# Minibinder designs against a Caudoviricetes tail assembly chaperone

Target, a tail assembly chaperone from an unclassified Caudoviricetes phage (possibly a single domain): MELLNRENVKAAFEQIIAQYGEDHEYQRVTREADAPDMGCYYTAPKTDDSAPYQPACIIGHVISIVMPETLKVLGELEDHHACSTGAGNLLDGTWFGFADEEGHVPDAAFTLVADEMDEPLIAAVARAQSIQDDGGTWGEAYAAYRARLAELDTKTEA

Starting binder, 77 residues: SREYWLKLFKALYRKMRRYVRDRGYEFKYDPEELYDILSANGLDIPKAIVAAGNDADGLVREIVRRFGDVMGIEPAQ

A model of the two together, with the target as the first chain:
């Protein structure tokens, strides 16, 4: 299993689009009134502790394909807290909303992206999530990912 | 422990660095130096992180607003 990088994120998006179609829209998942304003959950809630977590939002599907063990950690956190965090915070390790009573976050928060300095990748993934959360299709989310990545790569040129 | 909170602060530091770089600036201090400077200037970093919850971006804006003068923010080359 690899950490997220440009190659495996691209492949994961393409697999998701091939499976669900460009016009697919996120079916909003909620975990109760405790977090009524959450736009995206990476995992669907489960009522059977023995069943594996299923991905819900498009970024949850990316994680399920590349890092399936991380999806389980996210599912447990999302169920426990009845909330989630944006992909920008998830991928840069600022999981402060998932802190326990002692203020500790899971060790997984410290490494999800193969190159922590690949800020354009993180921003592009967060952009795709934002398009989905605003009612865009998964094809539109992936297109926004590509556009944002290209935009930020252009900024790093001399 | 300081080791733990510094580890978590490093993630916040990267987010703050992105925030100022988007505006044409850079920090001259590394994460450990900046942690110590902010602490010495009255920021309770563990408490601030816990209080931020899902609003890490808001925490970044507030730290830069309150402590920008001591954070070593310089125009980017």
């Amino acid at each position: 299993m690899e950490l997220l990088n440009r190659e495996n994120v691209k492949a994961a998006f393409e697999q998701i689009i091939a499976q669900y179609g460009e016009d697919h829209e996120y079916q909003r998942v909620t975990r109760e009134a405790d977090a009524p304003d959450m736009g995206c959950y990476y995992t669907a809630p489960k009522t059977d502790d023995s069943a594996p977590y299923q991905p819900a939002c498009i970024i949850g599907h990316v994680i399920s394909i590349v890092m399936p063990e991380t999806l389980k950690v996210l599912g447990e956190l999302e169920d426990h807290h009845a909330c989630s965090t944006g992909a920008g915070n998830l991928l840069d390790g600022t999981w402060f909303g998932f802190a326990d009573e002692e203020g500790h976050v899971p060790d997984a928060a410290f490494t999800l992206v193969a190159d922590e300095m690949d800020e354009p990748l993180i921003a592009a993934v967060a952009r795709a999530q934002s398009i989905q959360d605003d009612g865009g299709t998964w094809g539109e989310a992936y297109a926004a990912y590509r556009a944002r990545l290209a935009e930020l790569d252009t900024k790093t040129e001399a | 422990s300081r080791e733990y909170w510094l580890k978590l602060f490093k993630a916040l530091y990267r987010k703050m660095r992105r925030y100022v770089r988007d505006r044409g600036y850079e920090f001259k201090y590394d994460p450990e130096e900046l942690y110590d400077i902010l602490s010495a200037n009255g920021l309770d970093i563990p408490k601030a992180i816990v209080a931020a919850g899902n609003d890490a971006d808001g925490l970044v804006r507030e730290i830069v607003r309150r402590f920008g003068d001591v954070m070593g923010i310089e125009p980017a080359q």

The site lies mainly between target residues S84 and E119 and consists largely of loops. It offers two aromatic rings (F96 and F110), exposed backbone around several glycines, and acidic groups such as D92 and E119. The binder meets it with helix 1, parts of helices 3 and 4, and the loop between those two. All structures and binding outcomes here are computer predictions, not measurements.

Substitutions are always in the binder, and each design is made from and compared with the best so far, called the working design.

Design 1. The K7L, G53S mutant should bind far less avidly than the starting binder. Originally, binder K7 rests against target F110, and binder G53 shares a backbone hydrogen bond with target G97. The mutant cannot be placed reliably on the target. Serine may restrict a loop that needs glycine's flexibility, but either substitution could be responsible. Neither is kept.

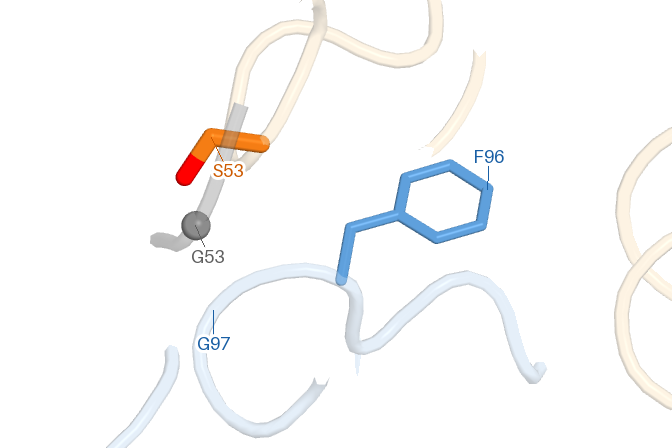
G53S near target F96 and G97, with the old side chain in gray, the new one in orange and target residues in blue. Dashes in these pictures mark polar contacts in a single prediction; a bond that most other predictions lack is treated as absent in the text.

Design 2. Together, W5H, K7M and A11Y are predicted to be a major setback for binding. These helix 1 positions start out against target G103, F110 and G93, respectively, and no dependable complex emerges once they change. Histidine offers less surface than tryptophan, and tyrosine may be too bulky for the space alanine occupies. All three are dropped.

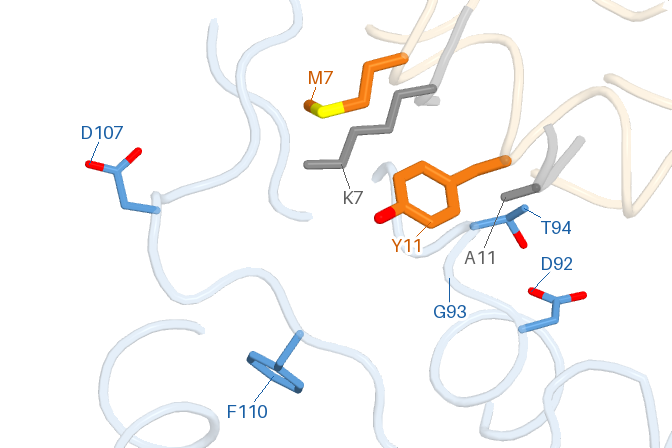
A11Y and K7M beside target D92, G93, T94 and F110.

Design 3. There is reason to expect that K15H makes binding weaker. Binder K15 forms a hydrogen bond to target N89 and a salt bridge with D92, and lies against T94. Histidine is shorter and mostly uncharged, so it probably cannot maintain this network, although the mutant's position is too uncertain to tell. Lysine stays.

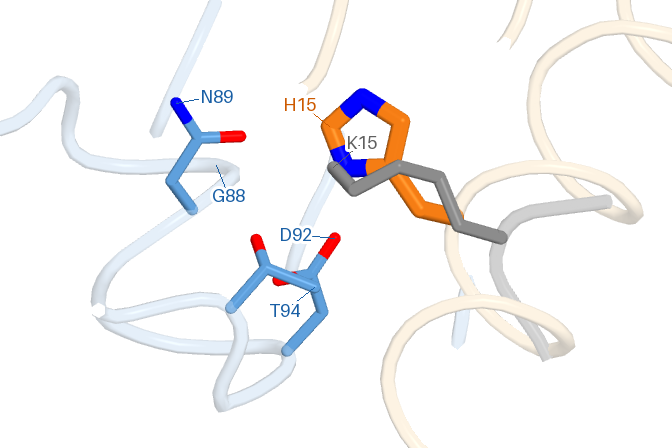
K15H among target G88, N89, D92 and T94.

Design 4. The Y4F mutant should bind less avidly than the working design. Binder Y4 leans on target H104 and forms hydrogen bonds to the backbone of G103 and V105. Phenylalanine lacks only the hydroxyl, yet the model no longer settles on a binding mode. This suggests that the hydroxyl anchors helix 1 to the target loop, and tyrosine is retained.

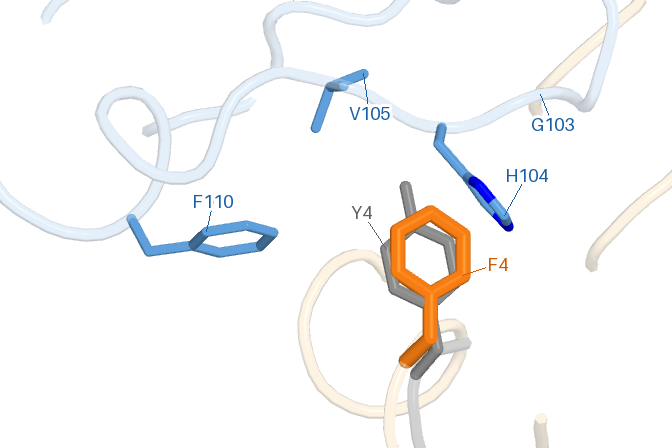
Y4F, overlaid on the earlier design's pose, with target G103, H104, V105 and F110.

Design 5. N54G is predicted to be a roughly neutral change for binding. In the binder's loop, N54 forms hydrogen bonds to target T85 and the backbone of S84, whereas glycine only brushes N89 and G97. Those bonds appear dispensable, perhaps because water satisfies the same groups about as well. With no clear gain, the working design is unchanged.

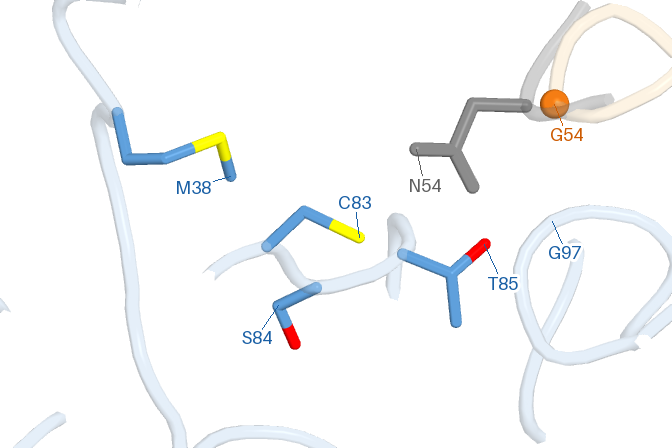
N54G near target S84, T85 and G97.

Design 6. There is reason to expect that Y4K, A11D and L59E together weaken binding. They remove the binder tyrosine that bonds to the target backbone, and put acids at position 11, facing target G93, and position 59 in helix 4, at the edge of target F96. The resulting arrangement is uncertain. Burying charge is costly, but losing Y4 could be explanation enough. The set is discarded.

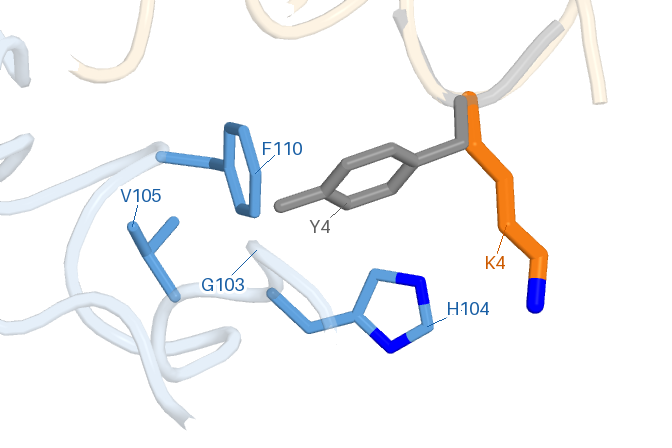
Y4K, superimposed on the earlier design's pose, with target G103, H104, V105 and F110.

Design 7. The K7R, A11L, V50I mutant should bind more avidly than the working design. Binder R7 keeps lysine's contact with target F110, and L11 now reaches F110 as well as G93. In helix 3, I50 sits against target G103, which valine only grazes. Binder R14 gains contact with target M117 but loses its hydrogen bond to the D92 backbone and its salt bridge with E116. Fuller nonpolar packing plausibly outweighs those losses, though no single substitution can be credited. All three enter the working design.

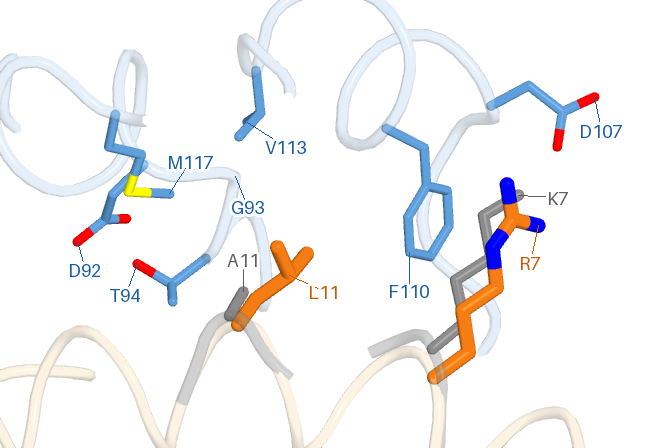
A11L and K7R with target G93, F110, V113 and M117.

Design 8. Introduced together, Y4F and L8F are expected to be a severe setback for binding. Binder Y4 again loses its hydroxyl, while a rigid ring replaces L8, which nestles among target F96, V105 and F110. No trustworthy structure of the complex results. Crowding at position 8 may add to the cost already seen for Y4F, and the pair is dropped.

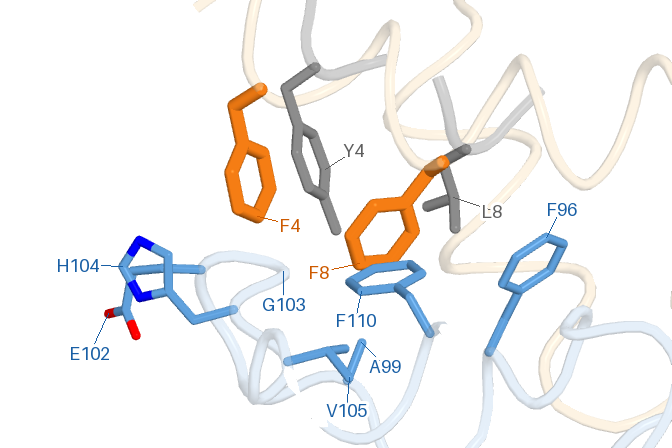
L8F and Y4F near target F96, H104, V105 and F110.

Design 9. There is reason to expect that R7D, L11V and L59M make binding much weaker. Binder R7 and L11 both cover target F110, and L59 skims F96. The mutant's contacts cannot be assigned with confidence. Aspartate and valine are shorter and may leave F110 uncovered, and aspartate also brings negative charge toward an acidic target. None carries forward.

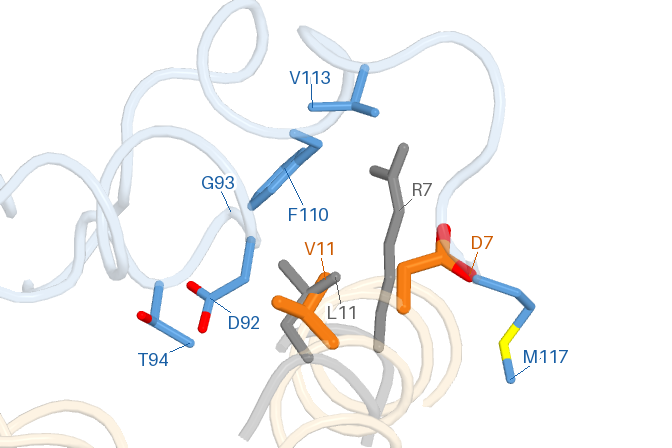
L11V and R7D facing target G93, F110 and V113.

Design 10. The L8V mutant should bind more avidly than the working design. At binder position 8, leucine touches target F96, V105 and F110, while valine touches only F96. The backbone hydrogen bond from binder G53 to target G97 also disappears. These losses do not explain the gain, although a smaller side chain might let helix 1 sit more comfortably. V8 is adopted.

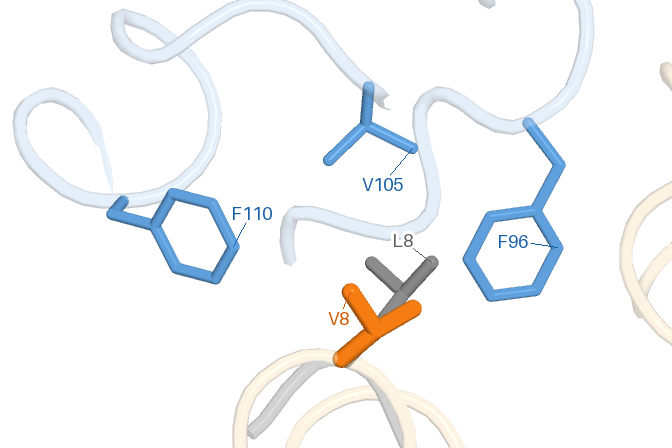
L8V beside target F96, V105 and F110.

Design 11. In combination, Y4L, K15R and R17M are predicted to be a large setback for binding. Binder R17 has no persistent target contact at this stage, but Y4 bonds to the backbone of target V105 and K15 engages N89, D92 and T94. The mutant finds no well-defined position. Leucine cannot supply tyrosine's hydrogen bond, and arginine changes the geometry at D92, so either may contribute. The working design stands.

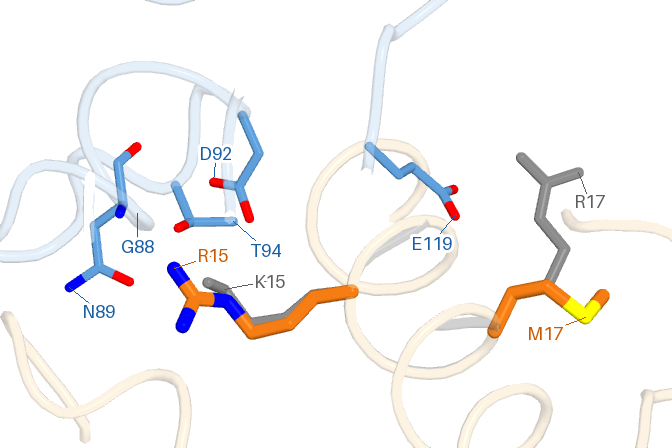
K15R and R17M, laid onto the earlier design's pose, with target N89, D92, T94 and E119.

Design 12. There is reason to expect that P46I and A56P together strengthen binding. In binder helix 4, A56 meets only target F96, whereas proline spans N89, T94 and F96. In helix 3, I46 lightly touches target E102 and G103, where P46 has no lasting contact. Binder Y4 gains target F110, W5 gains H104, and V8 shifts from F96 to F110, while N54 loses contacts with T85 and N89. The proline ring may fill its niche better and stiffen the start of its helix, but its effect is not isolated. Both substitutions are kept.

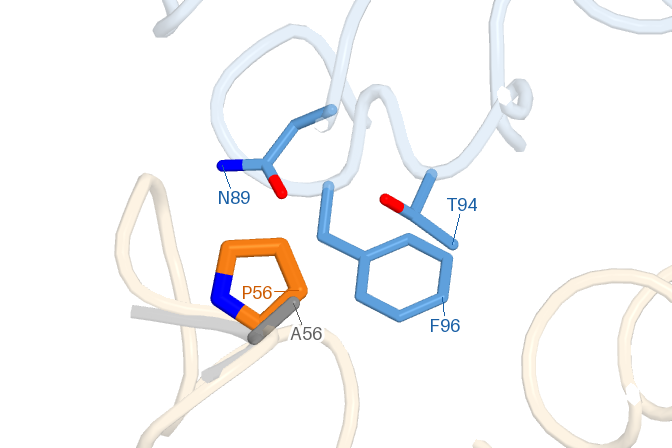
A56P against target N89, T94 and F96.

Design 13. The W5F, R14Y, L59F mutant should bind far less avidly than the working design. Binder F5 retains tryptophan's contacts with target G103 and H104. However, Y14 loses arginine's contacts with target V113 and M117 and its hydrogen bond to the A114 backbone. Binder F59 also loses leucine's contact with target F96, and I50 comes away from G103. The rings at 14 and 59 seem to fit less well than the flexible chains they replace. All three are discarded.

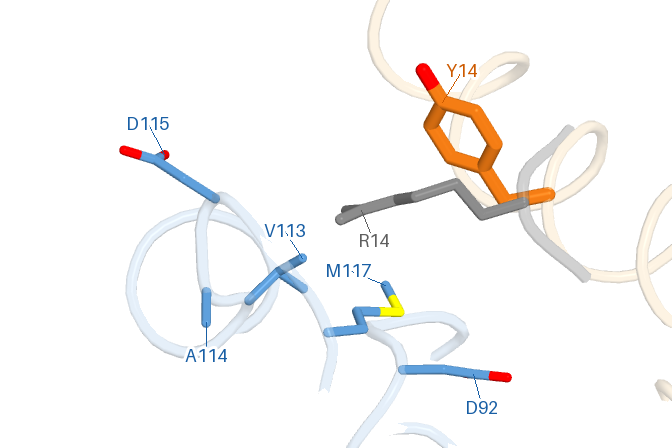
R14Y near target V113, A114 and M117.

Design 14. Taken together, R21E, E26R and N54D are a predicted improvement for binding. Binder position 21 gives up a faint contact with target E119, and position 26, in a strand, has no stable target contact before or after. Binder D54, like asparagine, only skirts target S84, N89 and G97, and R14 loses its hydrogen bond to A114. The contacts offer no explanation, though charge interactions within the binder might play a part. All three join the working design.

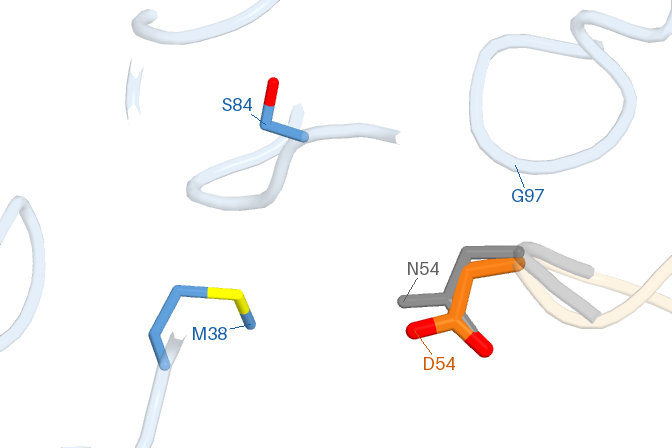
N54D near target M38, S84 and G97.

Design 15. There is reason to expect that L11R, I50D and G53S make binding much weaker. Charges replace binder L11, which lies against target G93 and F110, and I50, which lies against G103. Serine replaces G53, whose backbone is again bonded to target G97. The complex cannot be modelled reliably. Buried charge and a constrained loop are both plausible causes, and none of the substitutions is kept.

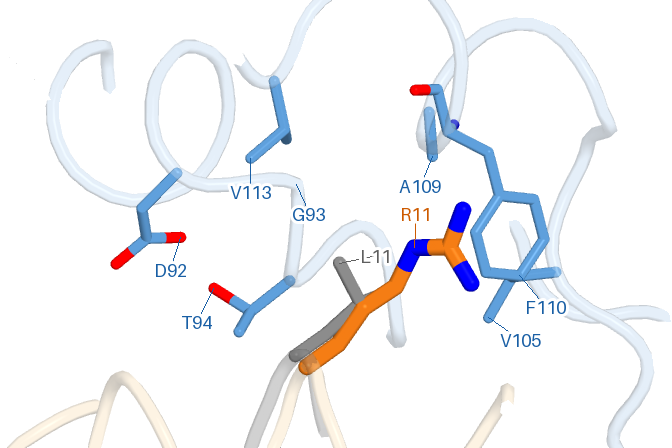
L11R, overlaid on the earlier design's pose, with target G93, T94, F110 and V113.

Design 16. The W5Y, V8I, K15Y mutant should bind much less avidly than the working design. It alters binder W5 at target G103 and H104, V8 at F110, and K15 at N89, D92 and T94, and yields no convincing bound structure. Tyrosine cannot form lysine's salt bridge, and isoleucine restores bulk at position 8, but their effects cannot be separated. The set is dropped.

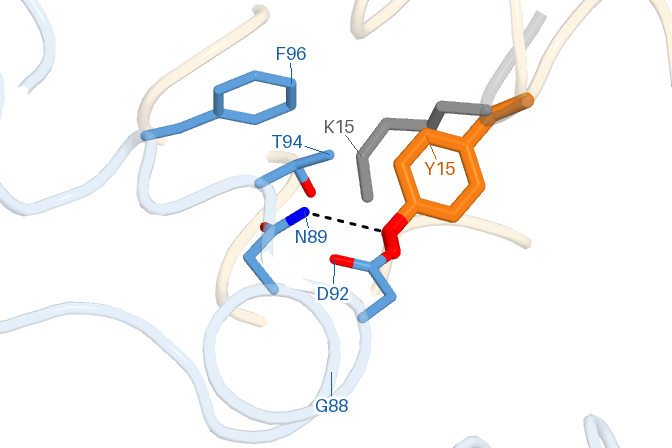
K15Y among target N89, D92, T94 and F96.

Design 17. Paired in this binder, K15R and I50S are expected to be a major setback for binding. Binder R15 preserves lysine's contacts and adds a hydrogen bond to target T94, and D54 gains one to N89. Binder S50, however, only grazes target D100, E101 and G103, where isoleucine sits firmly against G103. Lost nonpolar packing is the likelier cause, although arginine is not tested alone. Neither is adopted.

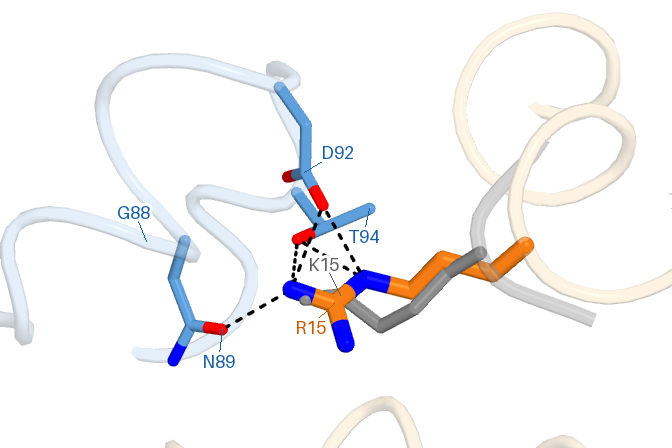
K15R with target G88, N89, D92 and T94.

The best overall is design 14, which carries K7R, L8V, A11L, R21E, E26R, P46I, V50I, N54D and A56P. It is predicted to bind far better than the starting binder, with a confidently modelled interface.

Final sequence: SREYWLRVFKLLYRKMRRYVEDRGYRFKYDPEELYDILSANGLDIIKAIIAAGDDPDGLVREIVRRFGDVMGIEPAQ

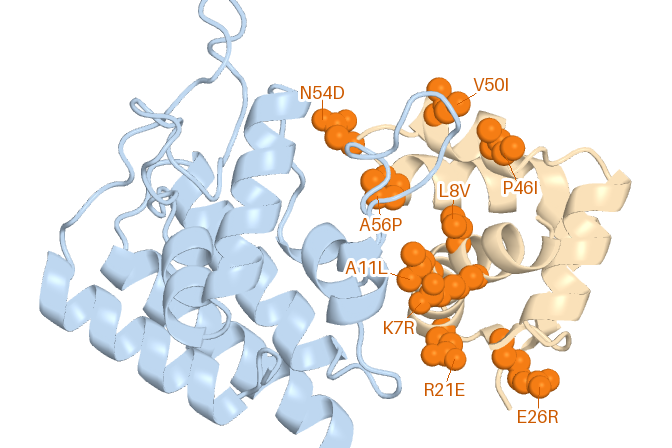
The final complex, with the target in pale blue, the binder in pale orange and side chains that differ from the start as orange spheres.

For this target, the predictions favor a closely fitted nonpolar surface with two polar anchors, both supported by single substitutions. Binder position 4 wants tyrosine, for a hydrogen bond to the target's V105 backbone. Position 15 favors a long, positive side chain, lysine in the best design, to engage target N89 and D92.

Around target F110, the preferred binder residues are R7, L11 and a small V8, which outperforms leucine in the predictions. Binder L12, I49, P56 and L59 surround target F96, while W5, I49 and I50 cover G103. Binder G53 pairs with the backbone of target G97, R14 lies against M117, and R18 forms a salt bridge with E119. The starting hydrogen bonds of binder N54 appear optional.

The predictions argue against removing the Y4 hydroxyl or placing histidine at 15. More tentatively, since the evidence comes from combined substitutions, they disfavor aromatic rings at 8, 11, 14 and 59, charged or polar residues at 11 and 50, and serine in place of G53.